Substitutions in a minibinder against a DUF1491 family protein

The target, a DUF1491 family protein from Rhodospirillales: MDSVSWDEERIASHVWIMAGIRSSNQRGIPAMLRHRGEAMSGLLLLKIALLDGTARAYTQQRDLDGRLGWMGVPRDEALPEPEIEAYLERTLARDPDLWLVEVEDPQGRNPFAETALG

The starting minibinder, 91 residues long: SKREEVLKMLYDPDVQEYLADALEYVAERAKKEGKKVPKKGVVDVKKLLEGADKDYIDSLFDKYSDKYSPFQLVLKIFQAIAEKKIEELNQ

In silico complex, binder last:
Amino acid sequence: MDSVSWDEERIASHVWIMAGIRSSNQRGIPAMLRHRGEAMSGLLLLKIALLDGTARAYTQQRDLDGRLGWMGVPRDEALPEPEIEAYLERTLARDPDLWLVEVEDPQGRNPFAETALG
Amino acid sequence: SKREEVLKMLYDPDVQEYLADALEYVAERAKKEGKKVPKKGVVDVKKLLEGADKDYIDSLFDKYSDKYSPFQLVLKIFQAIAEKKIEELNQ
């Protein structure tokens, strides 16, 4: 079931993540791929380095209406970078199909907010 | 209009440059499946668009316009025409 649906309806994770990285860099918000996940349907784990020793991280989550959104992890706040990095490492160890992208932005902008797919 | 915005982005060289590496995935997946792909190298997005069937592009717009933002629809269109070109090589 899922393979027929993805062929016809989806934008592959590889496509929208790699395009999003290029778009972010072109807009002056540095973005880099840290871990390649599952190319078709892997979800994105996003780190935003605030360049003050802290970072925020986000995972993709669907809300009750089925819309794809971003959830702050491990908490919805800026945390010391070592704490964020430890969380990311544990999360990727449990699910290596996730993609990990790191963004550098003191304003904490998410350049993937409109390119993510469910 | 959304159609005008999408058409503008399809032919925008900066957007086309975004997509070259991203669309390489389509060729790589096809190779893993044992399919013929265009001769070696990076997918040339400008040529892909120039060679695509305009009626097919219109059908993709009509089918997906309500499902995607303008940028997402551009991504979907390029992915779909790349997939169609590989399909045609393997008929």

The site centers on a target helix presenting Val15, Trp16, Ala19 and Arg22. Just before it runs a loop carrying Glu8, Glu9 and Ile11, while Met40 and Thr115 flank the site. The binder approaches mainly with helices 2 and 5, assisted by helix 4 and the loop that follows it. All structures and outcomes here are computed, and none has been confirmed by experiment. Each variant is made from the incumbent, the best design so far, and compared with it. Substitutions are always in the binder.

1. By the model's reckoning, D21H+F71W is a far weaker binder than the starting design. Asp21 on helix 2 forms a salt bridge with the target's Arg22, and Phe71 on helix 5 rests against its Thr115. The variant cannot be placed reliably; either the lost charge or the bulkier ring could be responsible.

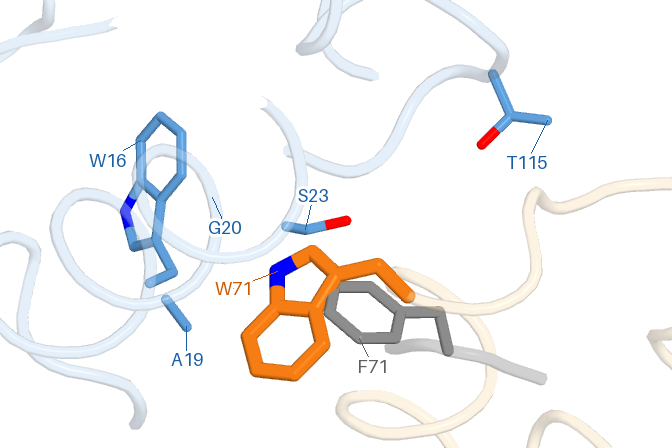
F71W near target Trp16, Ala19 and Thr115, with the old side chain gray, the new one orange and target residues blue. Here and below, any dashes link polar atoms that lie close in one sampled model; the text goes by what most predictions agree on, which may be fewer bonds.

2. With Y18F+K67Q, the predicted interaction suffers badly, and no dependable pose emerges. Tyr18 on helix 2 loses the hydroxyl available to bond with target Gln26, while helix 4 loses the salt bridge from Lys67 to target Glu9. Two polar links go at once, so their costs cannot be separated.

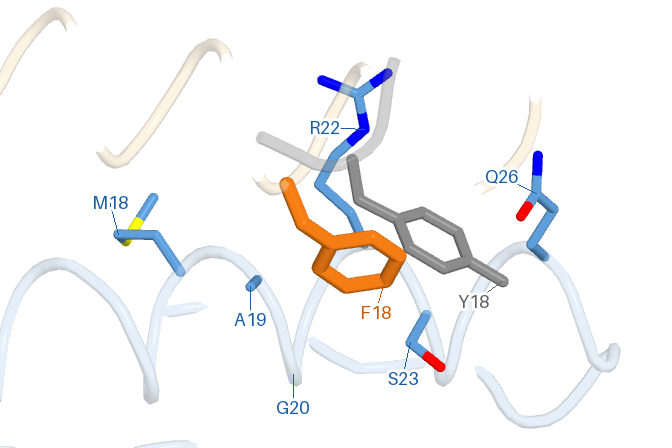
Y18F overlaid on the earlier pose, near target Arg22, Ser23 and Gln26.

3. For R29K+L75S, computed affinity falls sharply, leaving the pose uncertain. Arg29 on helix 2 only grazes target Met40, whereas Leu75 on helix 5 nestles among target Ile11, Trp16 and Ala19. A small, polar serine would leave that hydrophobic patch poorly covered, making it the likelier culprit.

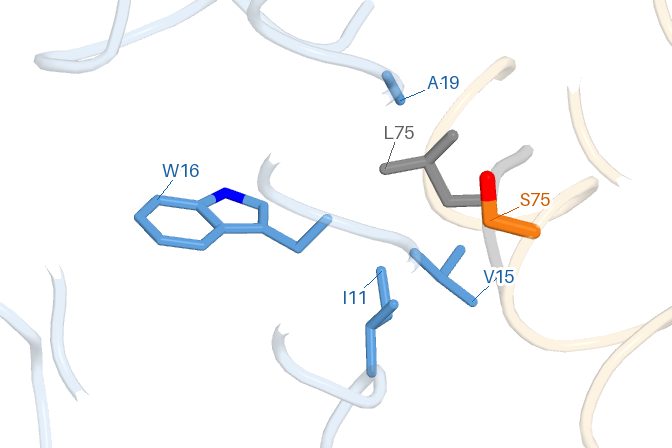
L75S facing target Ile11, Val15, Trp16 and Ala19.

4. Q72L is predicted to improve on the starting design and becomes the incumbent. On helix 5, Gln72 hydrogen-bonds to the backbone of target Glu114; leucine instead lies against target Ile11 and Thr115. Covering nonpolar surface here seems to be worth more than that hydrogen bond.

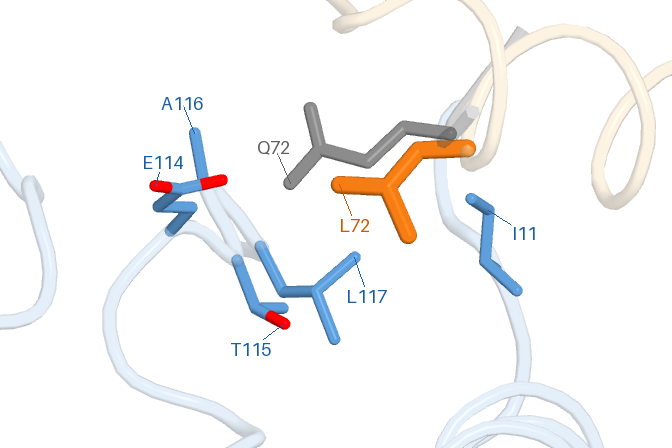
Q72L beside target Ile11, Glu114 and Thr115.

5. The modelled Y68F complex holds about as tightly as the incumbent, which stays. In the loop before helix 5, phenylalanine keeps the contact with target Ile11 but drops tyrosine's hydrogen bond to the backbone of target Glu9. The hydroxyl appears dispensable in this setting.

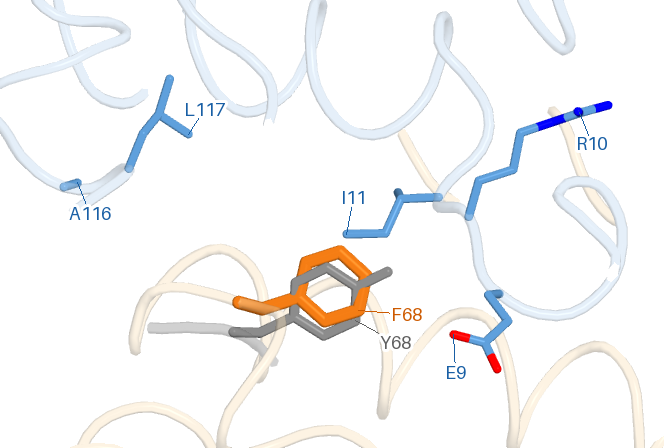
Y68F beside target Glu9, Arg10 and Ile11.

6. In Y68L+Q79E, predicted recognition is far poorer, with no trustworthy pose. Leucine replaces the ring lying on target Ile11. On helix 5, Gln79 hydrogen-bonds to the target backbone at Arg10 and Ala12; glutamate cannot donate such bonds and brings negative charge toward an acidic loop. Either change could do the damage.

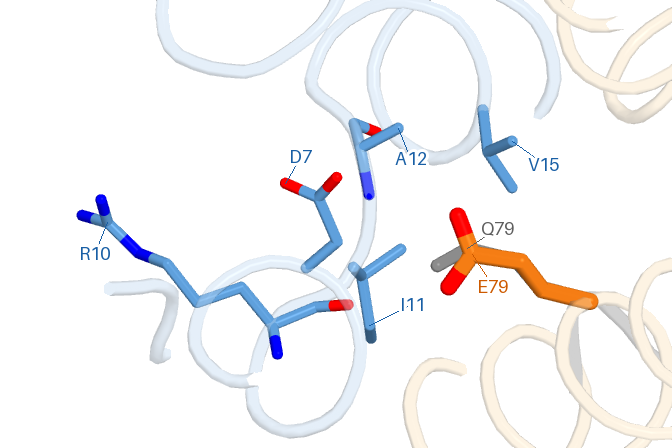
Q79E overlaid on the earlier pose, near target Arg10, Ile11 and Ala12.

7. The model rates D14E+Y18N+Y25F a stronger binder, and all three helix 2 substitutions are carried forward. The longer Glu14 reaches target Gln26 and hydrogen-bonds to it, as does Asn18, which retains contact with target Arg22. Phe25 keeps tyrosine's packing against target Ala12, His14, Ala39 and Met40. The new hydrogen bonds may help, but no substitution can be credited individually.

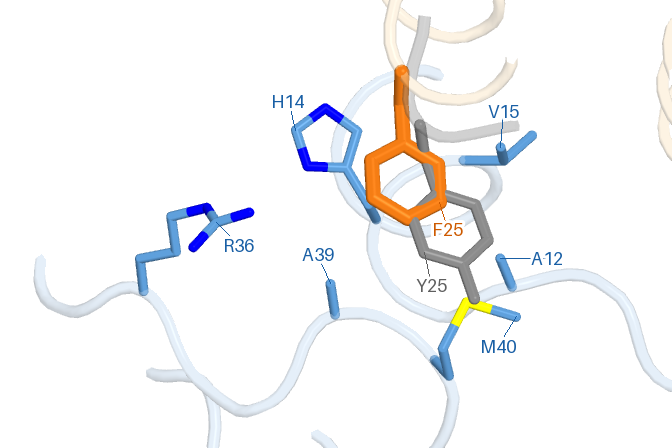
Y25F among target Ala12, His14, Ala39 and Met40.

8. With F25I+S69A+K76G, the computed interaction deteriorates greatly, and the binder finds no convincing placement. Isoleucine removes the broad ring at position 25, and glycine strips away the side chain that lies along target Ile11 while probably destabilizing helix 5. Both are more plausible causes than the change at loop residue Ser69, which only brushes target Glu114.

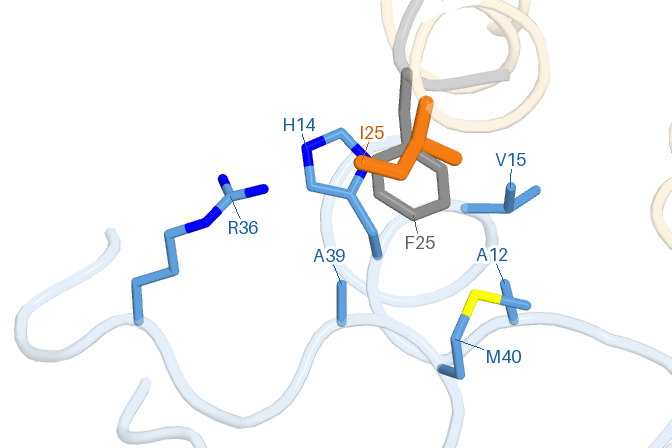
F25I among target Ala12, His14, Ala39 and Met40.

9. For E17R+A22L+L72M, expected affinity drops steeply. On helix 2, residue 17 still skims target Arg22 and residue 22 still meets target Val15, while Met72 adds contacts with target Trp16 and Leu117. The contacts do not explain the loss, though repulsion between arginines or crowding by Leu22 is conceivable.

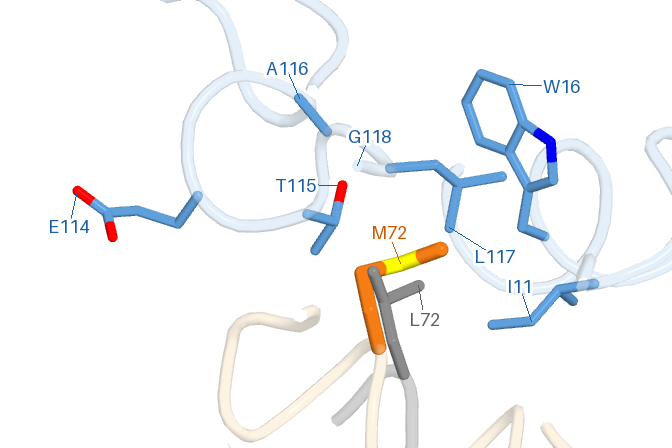
L72M near target Ile11, Trp16, Thr115 and Leu117.

10. N18D+K40L+Y68F is predicted to be much worse than the incumbent, and its pose is unresolved. Y68F was tolerated alone earlier, and loop residue Lys40 has no stable target contact. Suspicion therefore falls on replacing the Asn18 amide, a hydrogen-bond partner of target Gln26, with a carboxylate, although the combination may matter.

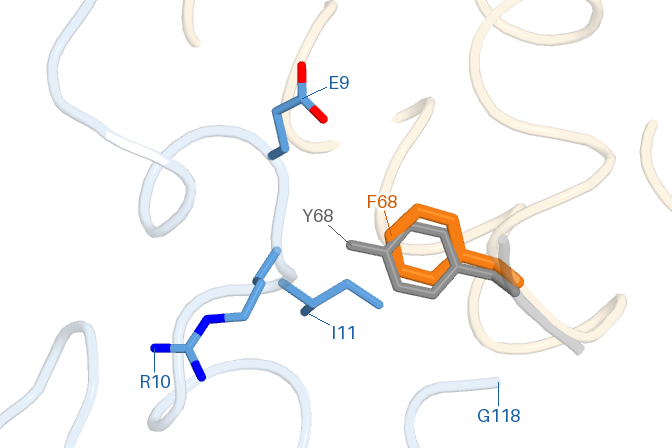
Y68F near target Glu9, Arg10 and Ile11.

11. The modelled R29M complex holds less tightly. Arg29 now leans on target Met40, and methionine fails to keep that contact; a new one between binder Leu72 and target Ala116 evidently does not compensate. Matching a hydrophobic neighbor seems of little use if the side chain does not settle against it.

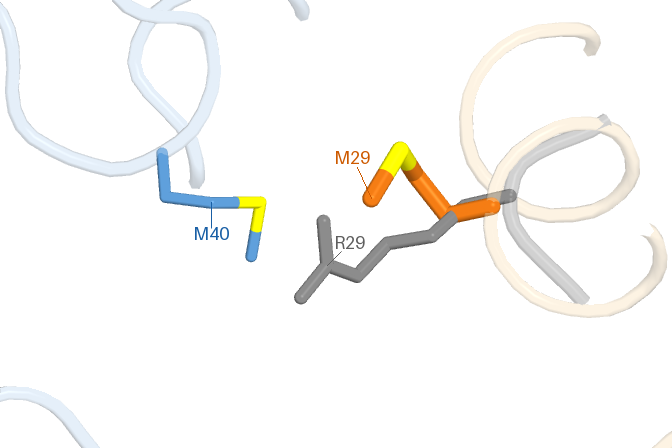
R29M near target Met40.

12. In E14D+E17Q, predicted recognition is essentially intact, and the incumbent stays. The shorter Asp14 loses the hydrogen bond to target Gln26, and Gln17 remains marginal to target Arg22. Binder Ser69 gains a hydrogen bond to the backbone of target Glu114, so the lost bond may be either minor or offset.

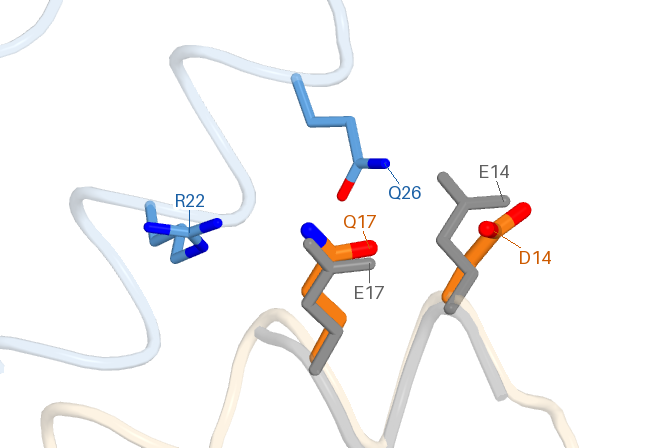
E14D+E17Q near target Arg22 and Gln26.

13. By the model's account, F25L+L72I is a far weaker binder, without a reliable pose. Both side chains remain hydrophobic, which suggests that shape matters. Leucine may not span the surface from target Ala12 to Met40 as the ring does, and isoleucine, branched near the backbone, may fit poorly against target Ile11 and Thr115.

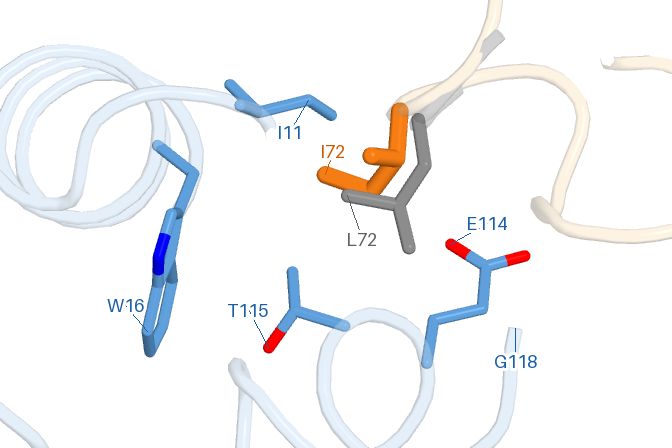
L72I overlaid on the earlier pose, near target Ile11, Trp16 and Thr115.

14. With S69Y, the predicted interaction suffers. Serine scarcely reaches target Glu114, whereas tyrosine lies against both Glu114 and Gly118. The added contact does not account for the decline; perhaps the binder's loop accommodates a large ring poorly.

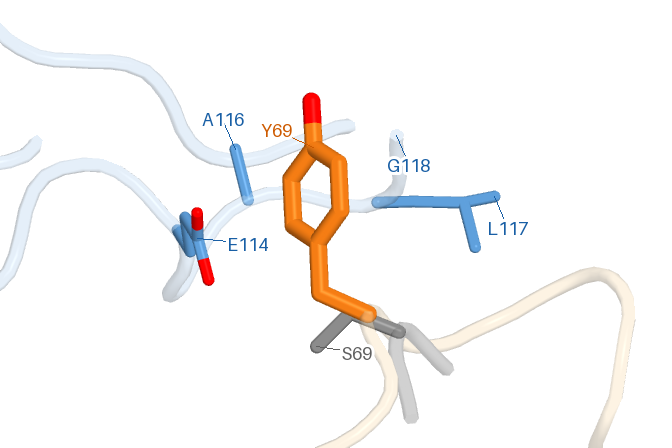
S69Y near target Glu114 and Gly118.

15. For E17D+L72Y, computed affinity rises, giving a new incumbent. Asp17, like the glutamate before it, makes only glancing contact with target Arg22. Tyr72 keeps target Ile11 and Thr115, reaches Trp16 and adds a hydrogen bond to Thr115. The visible gains are at position 72, but they are not isolated from E17D.

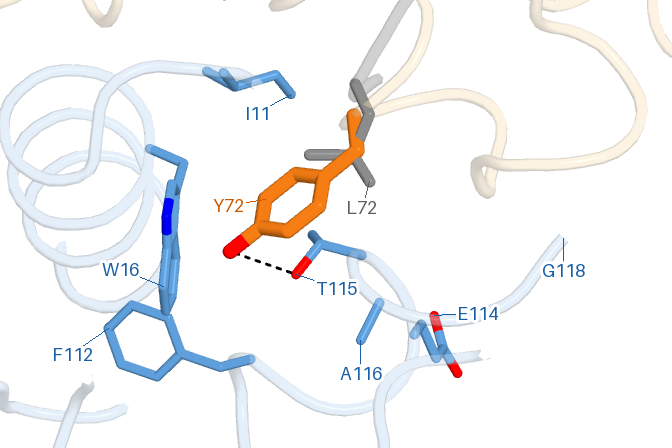
L72Y among target Ile11, Trp16 and Thr115.

16. V15G+K40L+Y72L is predicted to do better than the incumbent and replaces it. Leu72 gives up tyrosine's extra contacts, and binder positions 15 and 40 have no lasting target contact before or after. Along helix 2, however, Glu14 moves from target Gln26 to Arg22, Asp17 closes on Arg22, Asn18 shifts toward target Ala19, and Arg29 leaves target Met40. Gly15 might allow this helix to reseat, but the cause is uncertain.

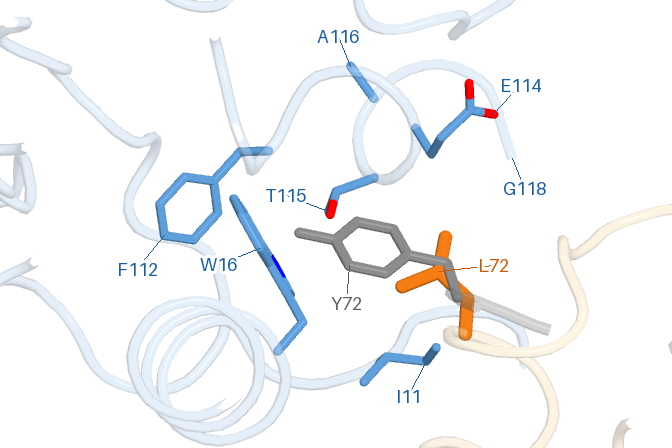
Y72L among target Ile11, Trp16 and Thr115.

17. The modelled E14A+Y64R+K76M complex holds less tightly. Ala14 loses contact with target Arg22, and position 64 on helix 4 stays peripheral to target Glu9. Met76 lies against target Arg10 and Ile11 but cannot make lysine's hydrogen bond to the backbone of target Glu8. Either lost polar partner could contribute.

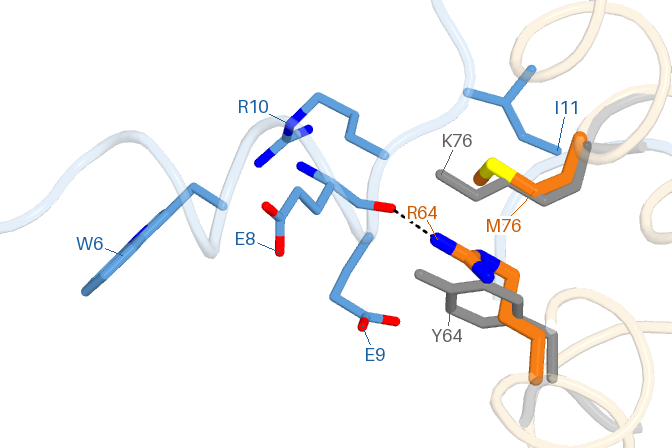
K76M and Y64R near target Glu8, Glu9, Arg10 and Ile11.

18. In E24R+Y68H+E87I, predicted recognition is poorer. Arg24 on helix 2 loses a slight contact with target His14, and Ile87 on helix 5 loses one with target Met1. His68 keeps target Ile11 but not the bond to the Glu9 backbone, a loss Y68F tolerated. Binder Leu75 also slips off target Val15, while Glu14 and Arg29 regain target Gln26 and Met40. No single cause stands out.

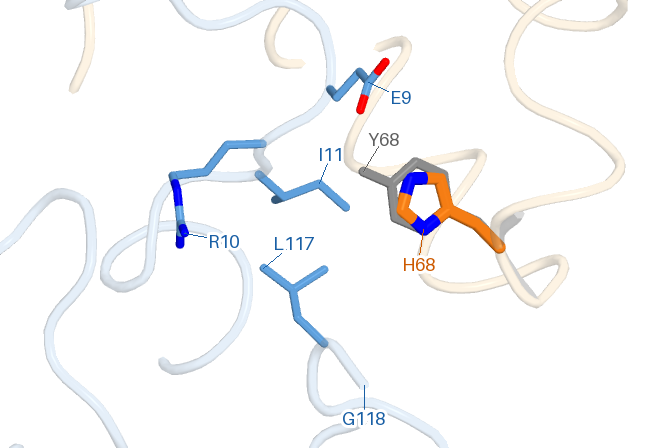
Y68H beside target Glu9, Arg10 and Ile11.

The best design overall is variant 16, which differs from the start by D14E+V15G+E17D+Y18N+Y25F+K40L+Q72L. It is predicted to bind far better than the starting design, with a confidently modelled interface.

Its sequence: SKREEVLKMLYDPEGQDNLADALEFVAERAKKEGKKVPKLGVVDVKKLLEGADKDYIDSLFDKYSDKYSPFLLVLKIFQAIAEKKIEELNQ

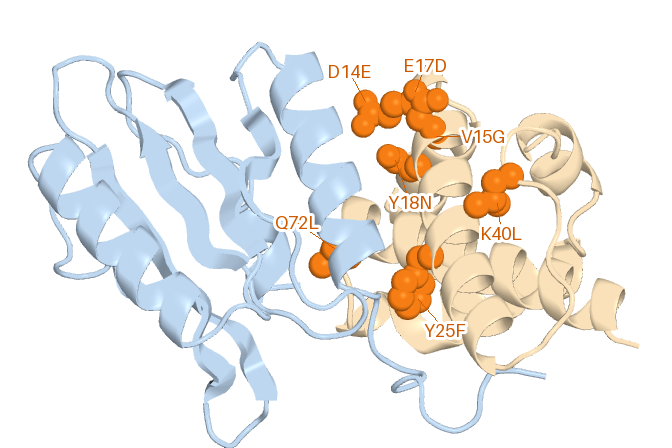
The final complex, with the target pale blue, the binder pale orange and side chains that differ from the start as orange spheres.

The predictions favor a hydrophobic center over target Ile11, Val15, Trp16 and Ala19, covered by binder Leu75 with Ala22, Phe71 and an aromatic residue at 68. Leucine at 72 is the one isolated gain, and tyrosine there also appears in an improved design. Position 25 favors an aromatic ring spanning target Ala12, His14, Ala39 and Met40.

Around that center, the models favor complementary polar groups. Binder Asp17 and Asp21 form salt bridges with target Arg22, and Asn18 hydrogen-bonds to it. Along the target's acidic loop, binder Lys63 pairs with Glu8, while Lys76 and Gln79 bond to the backbone.

The predictions argue against methionine at 29 and tyrosine at 69, each tried alone. Less certainly, because they came in combinations, they discourage aliphatic residues at 25, a small polar residue at 75, and removing the charge at 21 or the hydrogen-bond donors at 76 and 79. More contact does not by itself mean better predicted binding.